# A Minibinder Against a Carrier Domain: Reading the Interface One Substitution at a Time

A leucine near the start of a helix, greasy and exposed, was the most distinctive feature of this site. A serine came just before it and an aspartate just after, so a binder had to offer grease and charge almost side by side. The target was a carrier domain-containing protein from Pseudomonadota, and the binder was a minibinder of 71 residues. All structures and effects described here were computed; no experiment has confirmed any of them.

Target sequence: MNANQISQIAASVLYLDDVSAIDTGKSLFKEYGMSSLDFVDFTYELKAAANKEFDPDQLWPINTMMNNPSFYAAGAWTDEGRAELVRLFDGHASVPTAPGAEELYALFSVGYVEHRLRAL

Starting binder sequence: SDAVKARAEGYIDEALARLRRELAASSSPEERKELERKITNAQDYQKLVRNPNFRMSEAEAESLRARLAAL

Here is the predicted structure of the unmutated complex.
Amino acid sequence: MNANQISQIAASVLYLDDVSAIDTGKSLFKEYGMSSLDFVDFTYELKAAANKEFDPDQLWPINTMMNNPSFYAAGAWTDEGRAELVRLFDGHASVPTAPGAEELYALFSVGYVEHRLRAL
Amino acid sequence: SDAVKARAEGYIDEALARLRRELAASSSPEERKELERKITNAQDYQKLVRNPNFRMSEAEAESLRARLAAL
């Protein structure tokens, strides 16, 4: 599934008039205002279009990882957690040294989704 | 927020009950596959609402109701 197809789905879910308005490098959460309900609908449409089965937390596993004390403890990412973040983005985006949730949510782009879907 | 989430869970329970009845009554393989996907979508809404870190407004609960009705 390519970035153009993913952008078409994102624009549809977000009620954007023109798919060309979506910069594939910009965050769907922060730049385009994707809500948590929109994210669930987006995942549903992606599964249908890709004919794949996965949970929303497989597409965007940040909350699940932050709930795992091997990855996130005492308000900070562990060394193991940061290594897992680096593997998650697989060179698609630079992981900040001590990333906060807001910084990570800035990485949820159409480009990220295209990358992630290859692994699902 | 707890009362809003309790209402939202009620909307999800009603939608799941409806979808499961439709699935039980369906013999079409294509229809059954689509109903199973809709049930999964409703269960994904349920996971979101049950997340203790998720804050839900009245407007979001009514939006969820509309989204569930469209399934």

The leucine is the target's Leu37, flanked by Ser36 and Asp38. Further along lay Val40, Asp41, Tyr44 and Lys47, and beyond them Glu53, Asp55 and Pro56, with Asn63, Met66 and Asn67 at another edge. In the starting model, the binder's helix 2 supplied most of the contacts, helix 3 added Leu64 and Arg67, and the loop between those helices placed Phe54 against Ser36.

Each trial altered the parent, meaning the best design so far. A trial's substitutions were carried forward only if the whole set was predicted to improve binding.

## 1. F54Y + R67Q

Here F54Y + R67Q is examined. The binder's Phe54, in the loop, lay against the target's Ser36. Arg67, in helix 3, rested on Leu37 and formed salt bridges with Asp38 and Asp41.

Binding to the target was predicted to be greatly diminished by the pair, so the parent stayed as it was. Tyr54 kept its place on Ser36, while Gln67 only grazed Leu37 and Asp41. Gln has no charge, which probably left the two acids without a partner, though the pair was not tested separately.

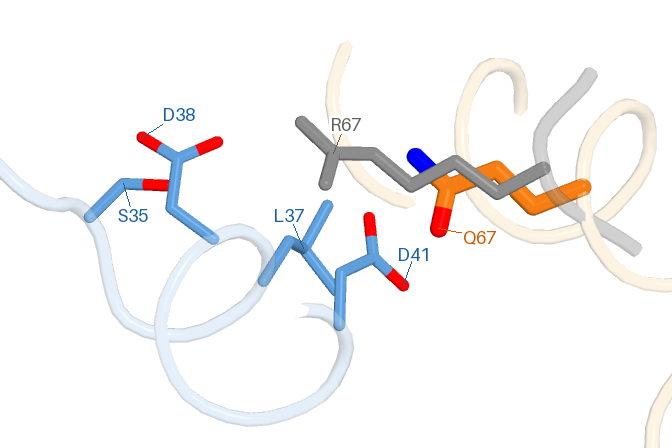
Close-up of R67Q near the target's Ser35, Leu37, Asp38 and Asp41, with the old side chain in gray, the new one in orange and the target in blue. Each close-up shows one of several predicted models, with close polar atoms joined by dashes; some don't hold up in repeat predictions, and the text doesn't count them.

## 2. R37K + L48E

Both positions were in helix 2. Arg37 covered the target's Tyr44 and formed a salt bridge with Glu53; Leu48 nestled against Ser36 and Leu37.

Predicted binding change for R37K + L48E: a large decrease. The parent was kept. Lys37 still lay on Tyr44 but lost Glu53. Glu48 moved to Val40 and left Ser36 and Leu37, while the binder's Asn51 gained contact with Asn63. A charged side chain is a poor match for Leu37, a likely part of the problem, but the two changes were never separated.

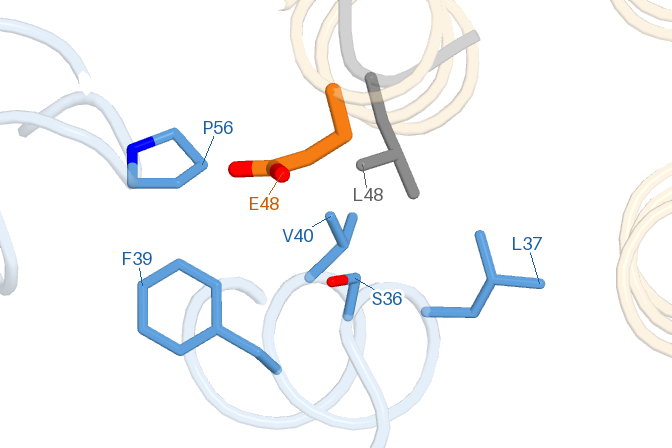
Close-up of L48E with the target's Ser36, Leu37, Phe39, Val40 and Pro56.

## 3. E34K + F54N

Glu34, in helix 2, hydrogen-bonded to the target's Tyr44. Phe54 sat on Ser36, as before.

Logged for E34K + F54N: predicted affinity for the target essentially maintained. With no gain, the parent was retained. Lys34 made no lasting contact, Asn54 merely brushed Ser36, and the binder's Lys47 lost its salt bridge with Asp55. The contacts do not explain why these losses appeared to cost so little.

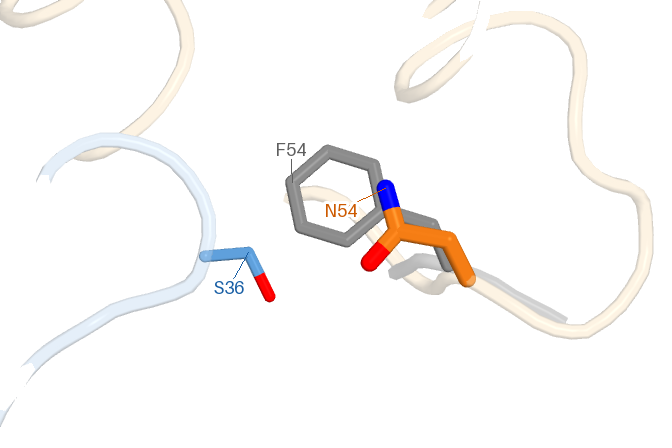
Close-up of F54N beside the target's Ser36.

## 4. L64M + R67K

Both residues belonged to helix 3. Leu64 pressed against the target's Leu37, and Arg67 joined that contact while pairing with Asp38 and Asp41.

Were the binder to take on L64M + R67K, the expected result would be a large loss of binding. The parent did not change. Met64 scarcely reached Leu37, and Lys67 kept Asp41 but lost Asp38 and Leu37. Lys has the same positive charge as Arg but a smaller charged group, which may be why it held only one acid here.

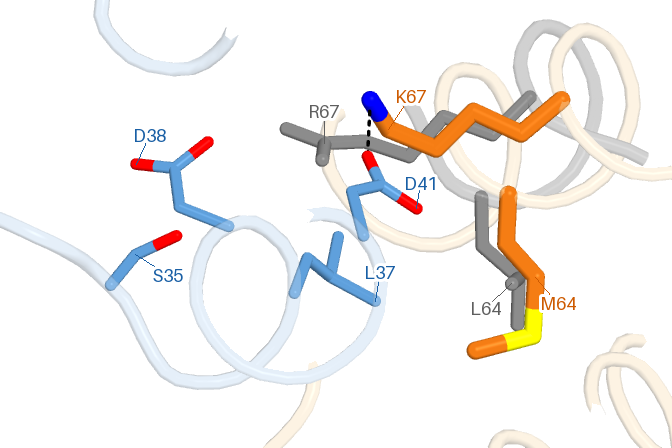
Close-up of L64M and R67K with the target's Ser35, Leu37, Asp38 and Asp41.

## 5. N41H + N51D

Asn41, in helix 2, rested on the target's Tyr44. Asn51, in the loop, just brushed Asn63.

Engineered into the parent, N41H + N51D was predicted to tighten binding to the target. Both substitutions were carried forward. His41 kept Tyr44 and added packing and a hydrogen bond with Asp41; Asp51 hydrogen-bonded to Asn67. A His ring can offer both an aromatic face and a polar group, which plausibly suited this Tyr and Asp, although the shares of the two changes are unknown.

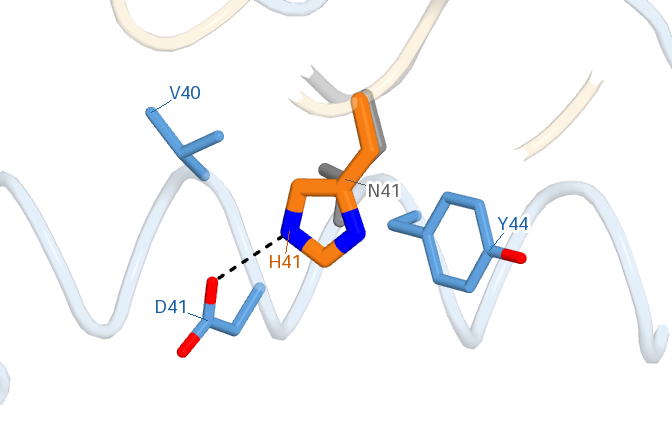
Close-up of N41H with the target's Val40, Asp41 and Tyr44.

## 6. Y45H + L48Q + P52A + E60D

Here Y45H + L48Q + P52A + E60D is examined. In helix 2, Tyr45 covered the target's Leu37, Val40 and Asp41 and hydrogen-bonded to Asp41, while Leu48 lay on Ser36, Leu37 and Val40. Pro52, in the loop, skimmed Asn67, and Glu60, in helix 3, skimmed Leu37.

Binding was predicted to be diminished by the set, and the parent stood. His45 kept Leu37, Val40 and the hydrogen bond. Gln48 hydrogen-bonded to the backbone of Ser36 but gave up Leu37 and Val40. Ala52 touched nothing, Asp60 was little different from Glu60, and the binder's Glu34 gained a hydrogen bond to Tyr44. Gln's polarity probably served the greasy patch less well than Leu did.

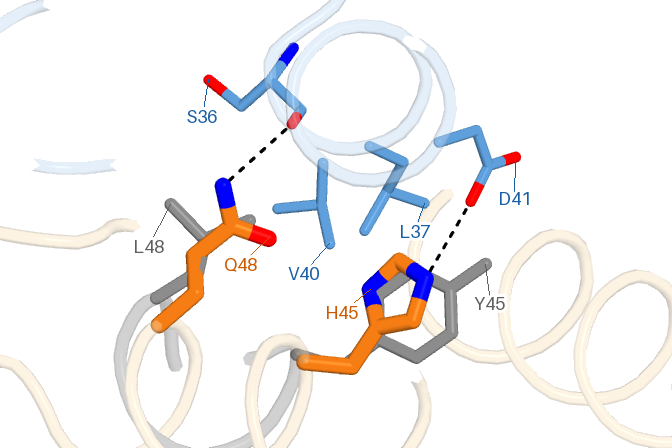
Close-up of Y45H and L48Q with the target's Ser36, Leu37, Val40 and Asp41.

## 7. R37K + H41Q + D51Q + R67A

Arg37 lay on the target's Tyr44, and His41 engaged Asp41 and Tyr44. Asp51 hydrogen-bonded to Asn67, and Arg67 held Leu37, Asp38 and Asp41.

Predicted binding change for R37K + H41Q + D51Q + R67A: a large decrease. The parent was unchanged. The model gave no trustworthy placement of the binder, so no new contacts can be read. Losing Arg67's charge opposite two acids may have contributed, but nothing here isolates it.

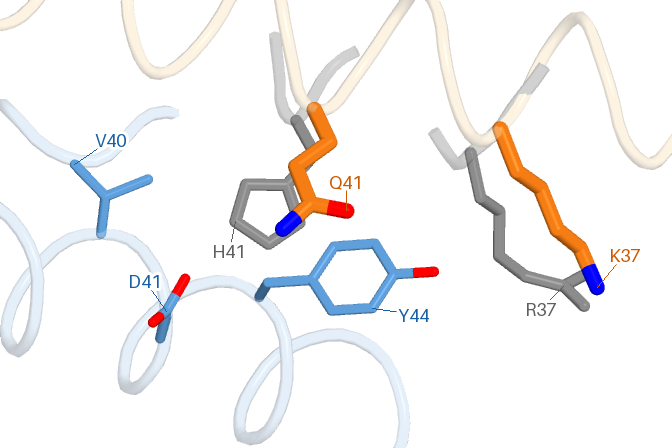
Close-up of R37K and H41Q with the target's Val40, Asp41 and Tyr44.

## 8. E9D + N53Q + M56A + E60Q

Glu9, in helix 1, and Met56, in the loop, had no steady contact with the target. Asn53, also in the loop, hydrogen-bonded to Asn67, and Glu60 grazed Leu37.

Logged for E9D + N53Q + M56A + E60Q: predicted affinity for the target essentially maintained. The parent remained in place. Gln53 kept the hydrogen bond and also settled against Asn63; the other three positions behaved as before. Gln has the same amide group as Asn, which fits the small effect.

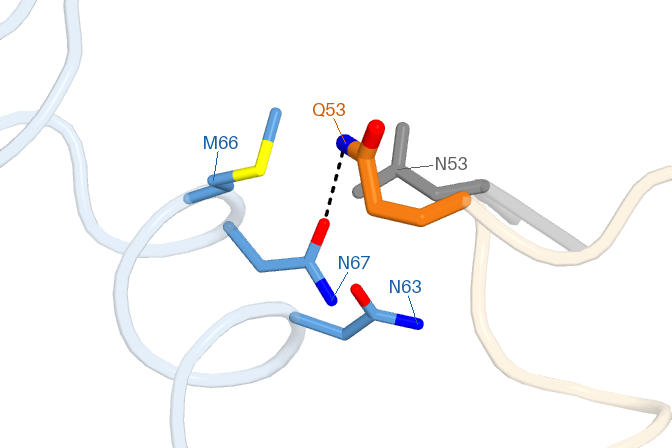
Close-up of N53Q with the target's Asn63, Met66 and Asn67.

## 9. D44G + Y45V + F54H + R67Y

Asp44, in helix 2, formed a salt bridge with the target's Lys47 and touched Pro56, despite lying near the like-charged Asp55. Tyr45 covered Leu37, Val40 and Asp41, with a hydrogen bond to Asp41. Phe54 sat on Ser36, and Arg67 held Leu37 and both acids.

Were the binder to take on D44G + Y45V + F54H + R67Y, the expected result would be a large loss of binding. The parent was kept. Again the modelled placement was too uncertain to read contacts. The set removed two charged side chains that had opposite charges to face, a plausible but unseparated cause.

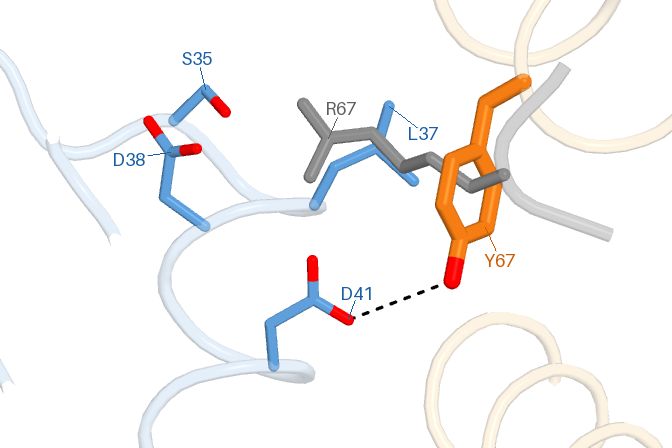
Close-up of R67Y with the target's Ser35, Leu37, Asp38 and Asp41.

## 10. N53F + F54Y

These neighbors shared the loop. Asn53 hydrogen-bonded to the target's Asn67, and Phe54 rested on Ser36.

Engineered into the parent, N53F + F54Y was predicted to tighten binding to the target. Both were carried forward. Phe53 spread over Met66, Asn67 and Tyr72, Tyr54 stayed on Ser36, and the binder's Asp51 touched Asn63. A large greasy ring probably suited Met66 and Tyr72, though F54Y came along with it.

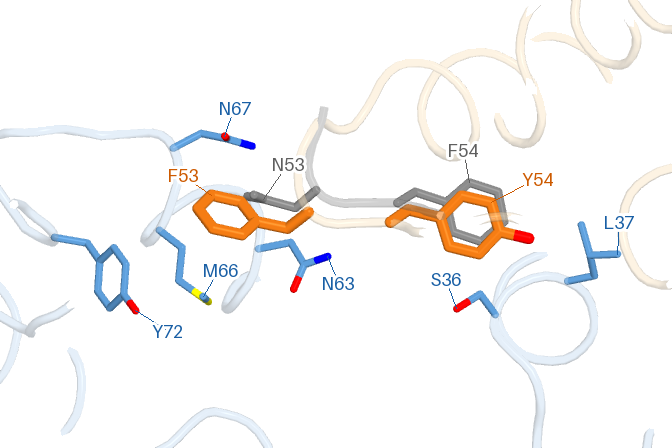
Close-up of N53F and F54Y with the target's Ser36, Leu37, Asn63, Met66, Asn67 and Tyr72.

## 11. E34Q + Y54E

Here E34Q + Y54E is examined. Glu34 now only skimmed the target's Tyr44, and Tyr54 lay on Ser36.

Binding was predicted to be essentially unaffected by the pair, and the parent was retained. Gln34 made no steady contact, while Glu54 hydrogen-bonded to Ser36 and Asn63. Those polar contacts may have offset the lost aromatic one.

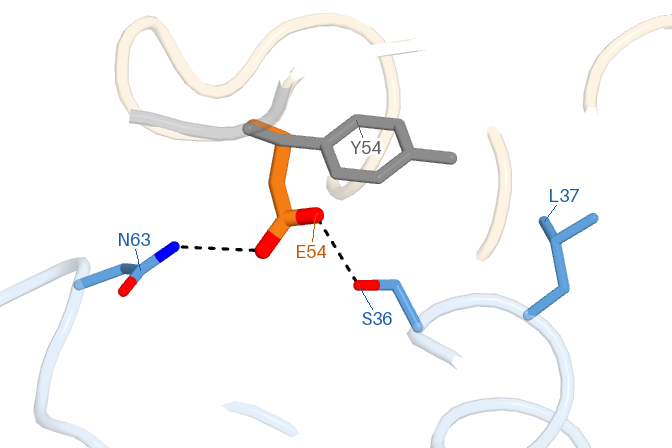
Close-up of Y54E with the target's Ser36, Leu37 and Asn63.

## 12. E34N + Y45F + F53L + Y54F

Glu34 skimmed the target's Tyr44. Tyr45 covered Leu37 and Val40 and hydrogen-bonded to Asp41. Phe53 lay on Met66, Asn67 and Tyr72, and Tyr54 on Ser36.

Predicted binding change for E34N + Y45F + F53L + Y54F: an increase. All four were carried forward, which returned position 54 to its original Phe. Phe45 kept Leu37 and Val40 without the hydrogen bond. Leu53 exchanged Tyr72 for Asn63, Phe54 held Ser36, Asn34 touched nothing steadily, and Asp51 lost its packing against Asn63. Greasier side chains at 45 and 54 may have helped, but no single change can be credited.

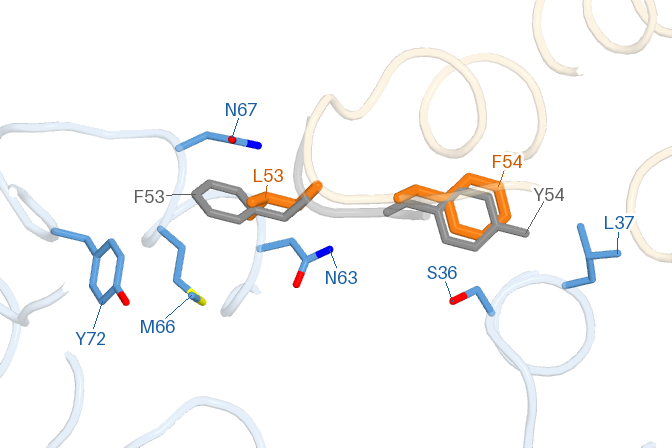
Close-up of F53L and Y54F with the target's Ser36, Leu37, Asn63, Met66, Asn67 and Tyr72.

## 13. E60V + R67H

Both lay in helix 3. Glu60 grazed the target's Leu37; Arg67 rested on Leu37 and bridged to Asp38 and Asp41.

Logged for E60V + R67H: predicted affinity for the target worsened. The parent stayed. Val60 still grazed Leu37, while His67 kept Leu37 and a hydrogen bond to Asp41 but lost both salt bridges. His is mostly uncharged near neutral pH, so it was probably a weaker partner for two acids.

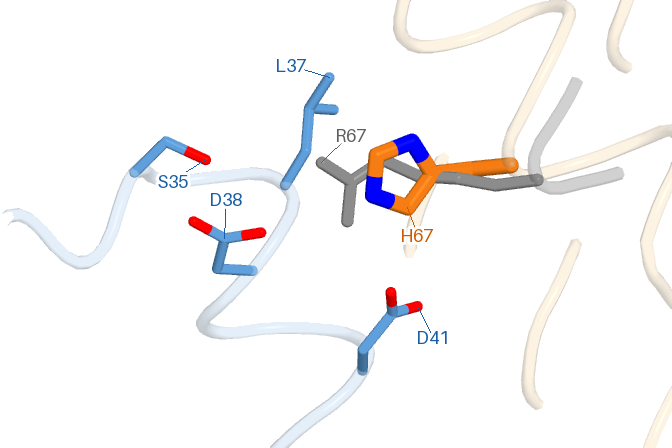
Close-up of R67H with the target's Ser35, Leu37, Asp38 and Asp41.

## 14. K38A + F45L

Both were in helix 2. Lys38 brushed the target's Tyr44, and Phe45 covered Leu37 and Val40.

Were the binder to take on K38A + F45L, the expected result would be a loss of binding. The parent did not change. Ala38 made no steady contact, and Leu45 kept Val40 but not Leu37. Leu is smaller than Phe and has no ring, which may explain the lost coverage.

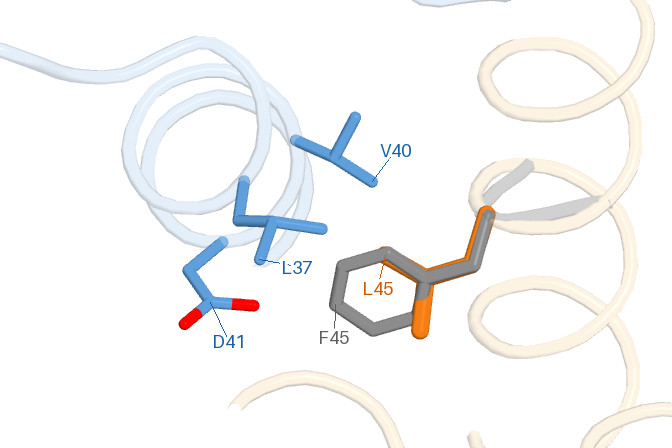
Close-up of F45L with the target's Leu37, Val40 and Asp41.

## 15. F45H + K47H + P52S + L64Y

Phe45 covered the target's Leu37 and Val40, and Lys47, in helix 2, formed a salt bridge with Asp55. Pro52 skimmed Asn67, and Leu64 pressed on Leu37.

Engineered into the parent, F45H + K47H + P52S + L64Y was predicted to loosen binding to the target greatly. The parent was kept. The modelled placement was unreliable, so the contacts cannot explain the result. Swapping Phe45 for a more polar ring is one possible contributor among four.

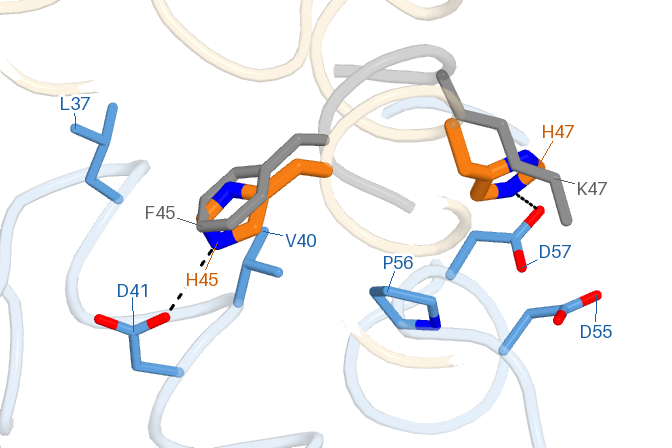
Close-up of F45H and K47H with the target's Leu37, Val40, Asp41, Asp55, Pro56 and Asp57.

## 16. L53M + M56E

Both were in the loop. Leu53 lay against the target's Asn63, Met66 and Asn67, and Met56 grazed Leu37.

Here L53M + M56E is examined. Binding was predicted to be diminished by the pair, and the parent stood. Met53 kept Asn63 and Met66 but lost Asn67, and Glu56 made no steady contact. These small losses explain the result only in part.

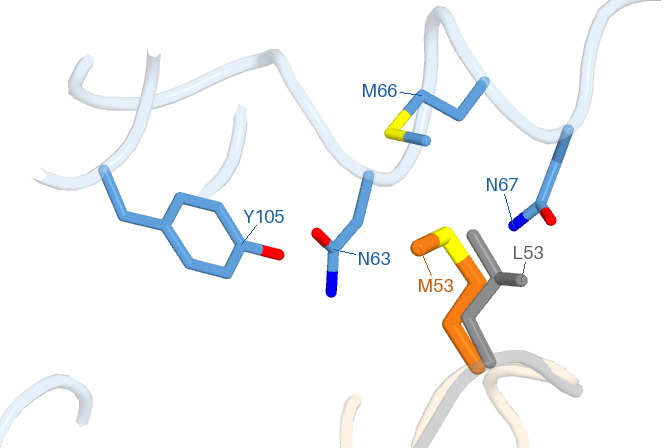
Close-up of L53M with the target's Asn63, Met66, Asn67 and Tyr105.

## The final design

The design from trial 12 remained the best. It was predicted to bind far better than the starting design, from which it differs by E34N, N41H, Y45F, N51D and N53L.

Final binder sequence: SDAVKARAEGYIDEALARLRRELAASSSPEERKNLERKITHAQDFQKLVRDPLFRMSEAEAESLRARLAAL

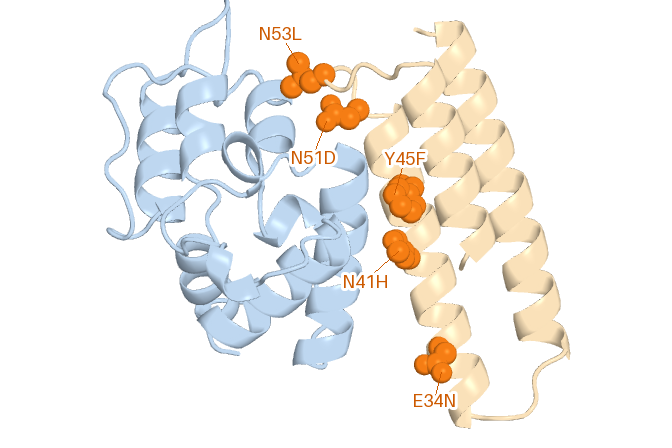
The whole final complex, with the target in pale blue, the binder in pale orange and the side chains that differ from the start shown as orange spheres.

## What this target wants from a binder

The predictions favor a greasy center around the target's Leu37 and Val40. Leu48 and Leu64 served it well, and position 45 did best with a large aromatic: Tyr, then Phe. Every trial that put His, Val or Leu at 45, or a polar residue at 48, lost predicted binding, always alongside other changes.

Beside that center, the predictions favor Arg at 67, facing Asp38 and Asp41. Gln, Lys, Ala, Tyr and His all appeared there in losing trials. His41 is favored near Asp41 and Tyr44, and R37K is best avoided, since both trials containing it fared much worse. Asp44 and Lys47 pair with the target's Lys47 and Asp55 and look worth keeping, though each was replaced only once, in a crowded set.

At the loop, a greasy residue at 53 is favored near Met66, with Leu in the best design and Phe in an earlier improvement. Position 54 is more forgiving: Phe and Tyr both appeared in improved designs, and Asn and Glu in trials with little change. Position 34 also seems tolerant. Above all, the predictions warn against spending the charge at 67 or the grease facing Leu37 to gain a contact elsewhere.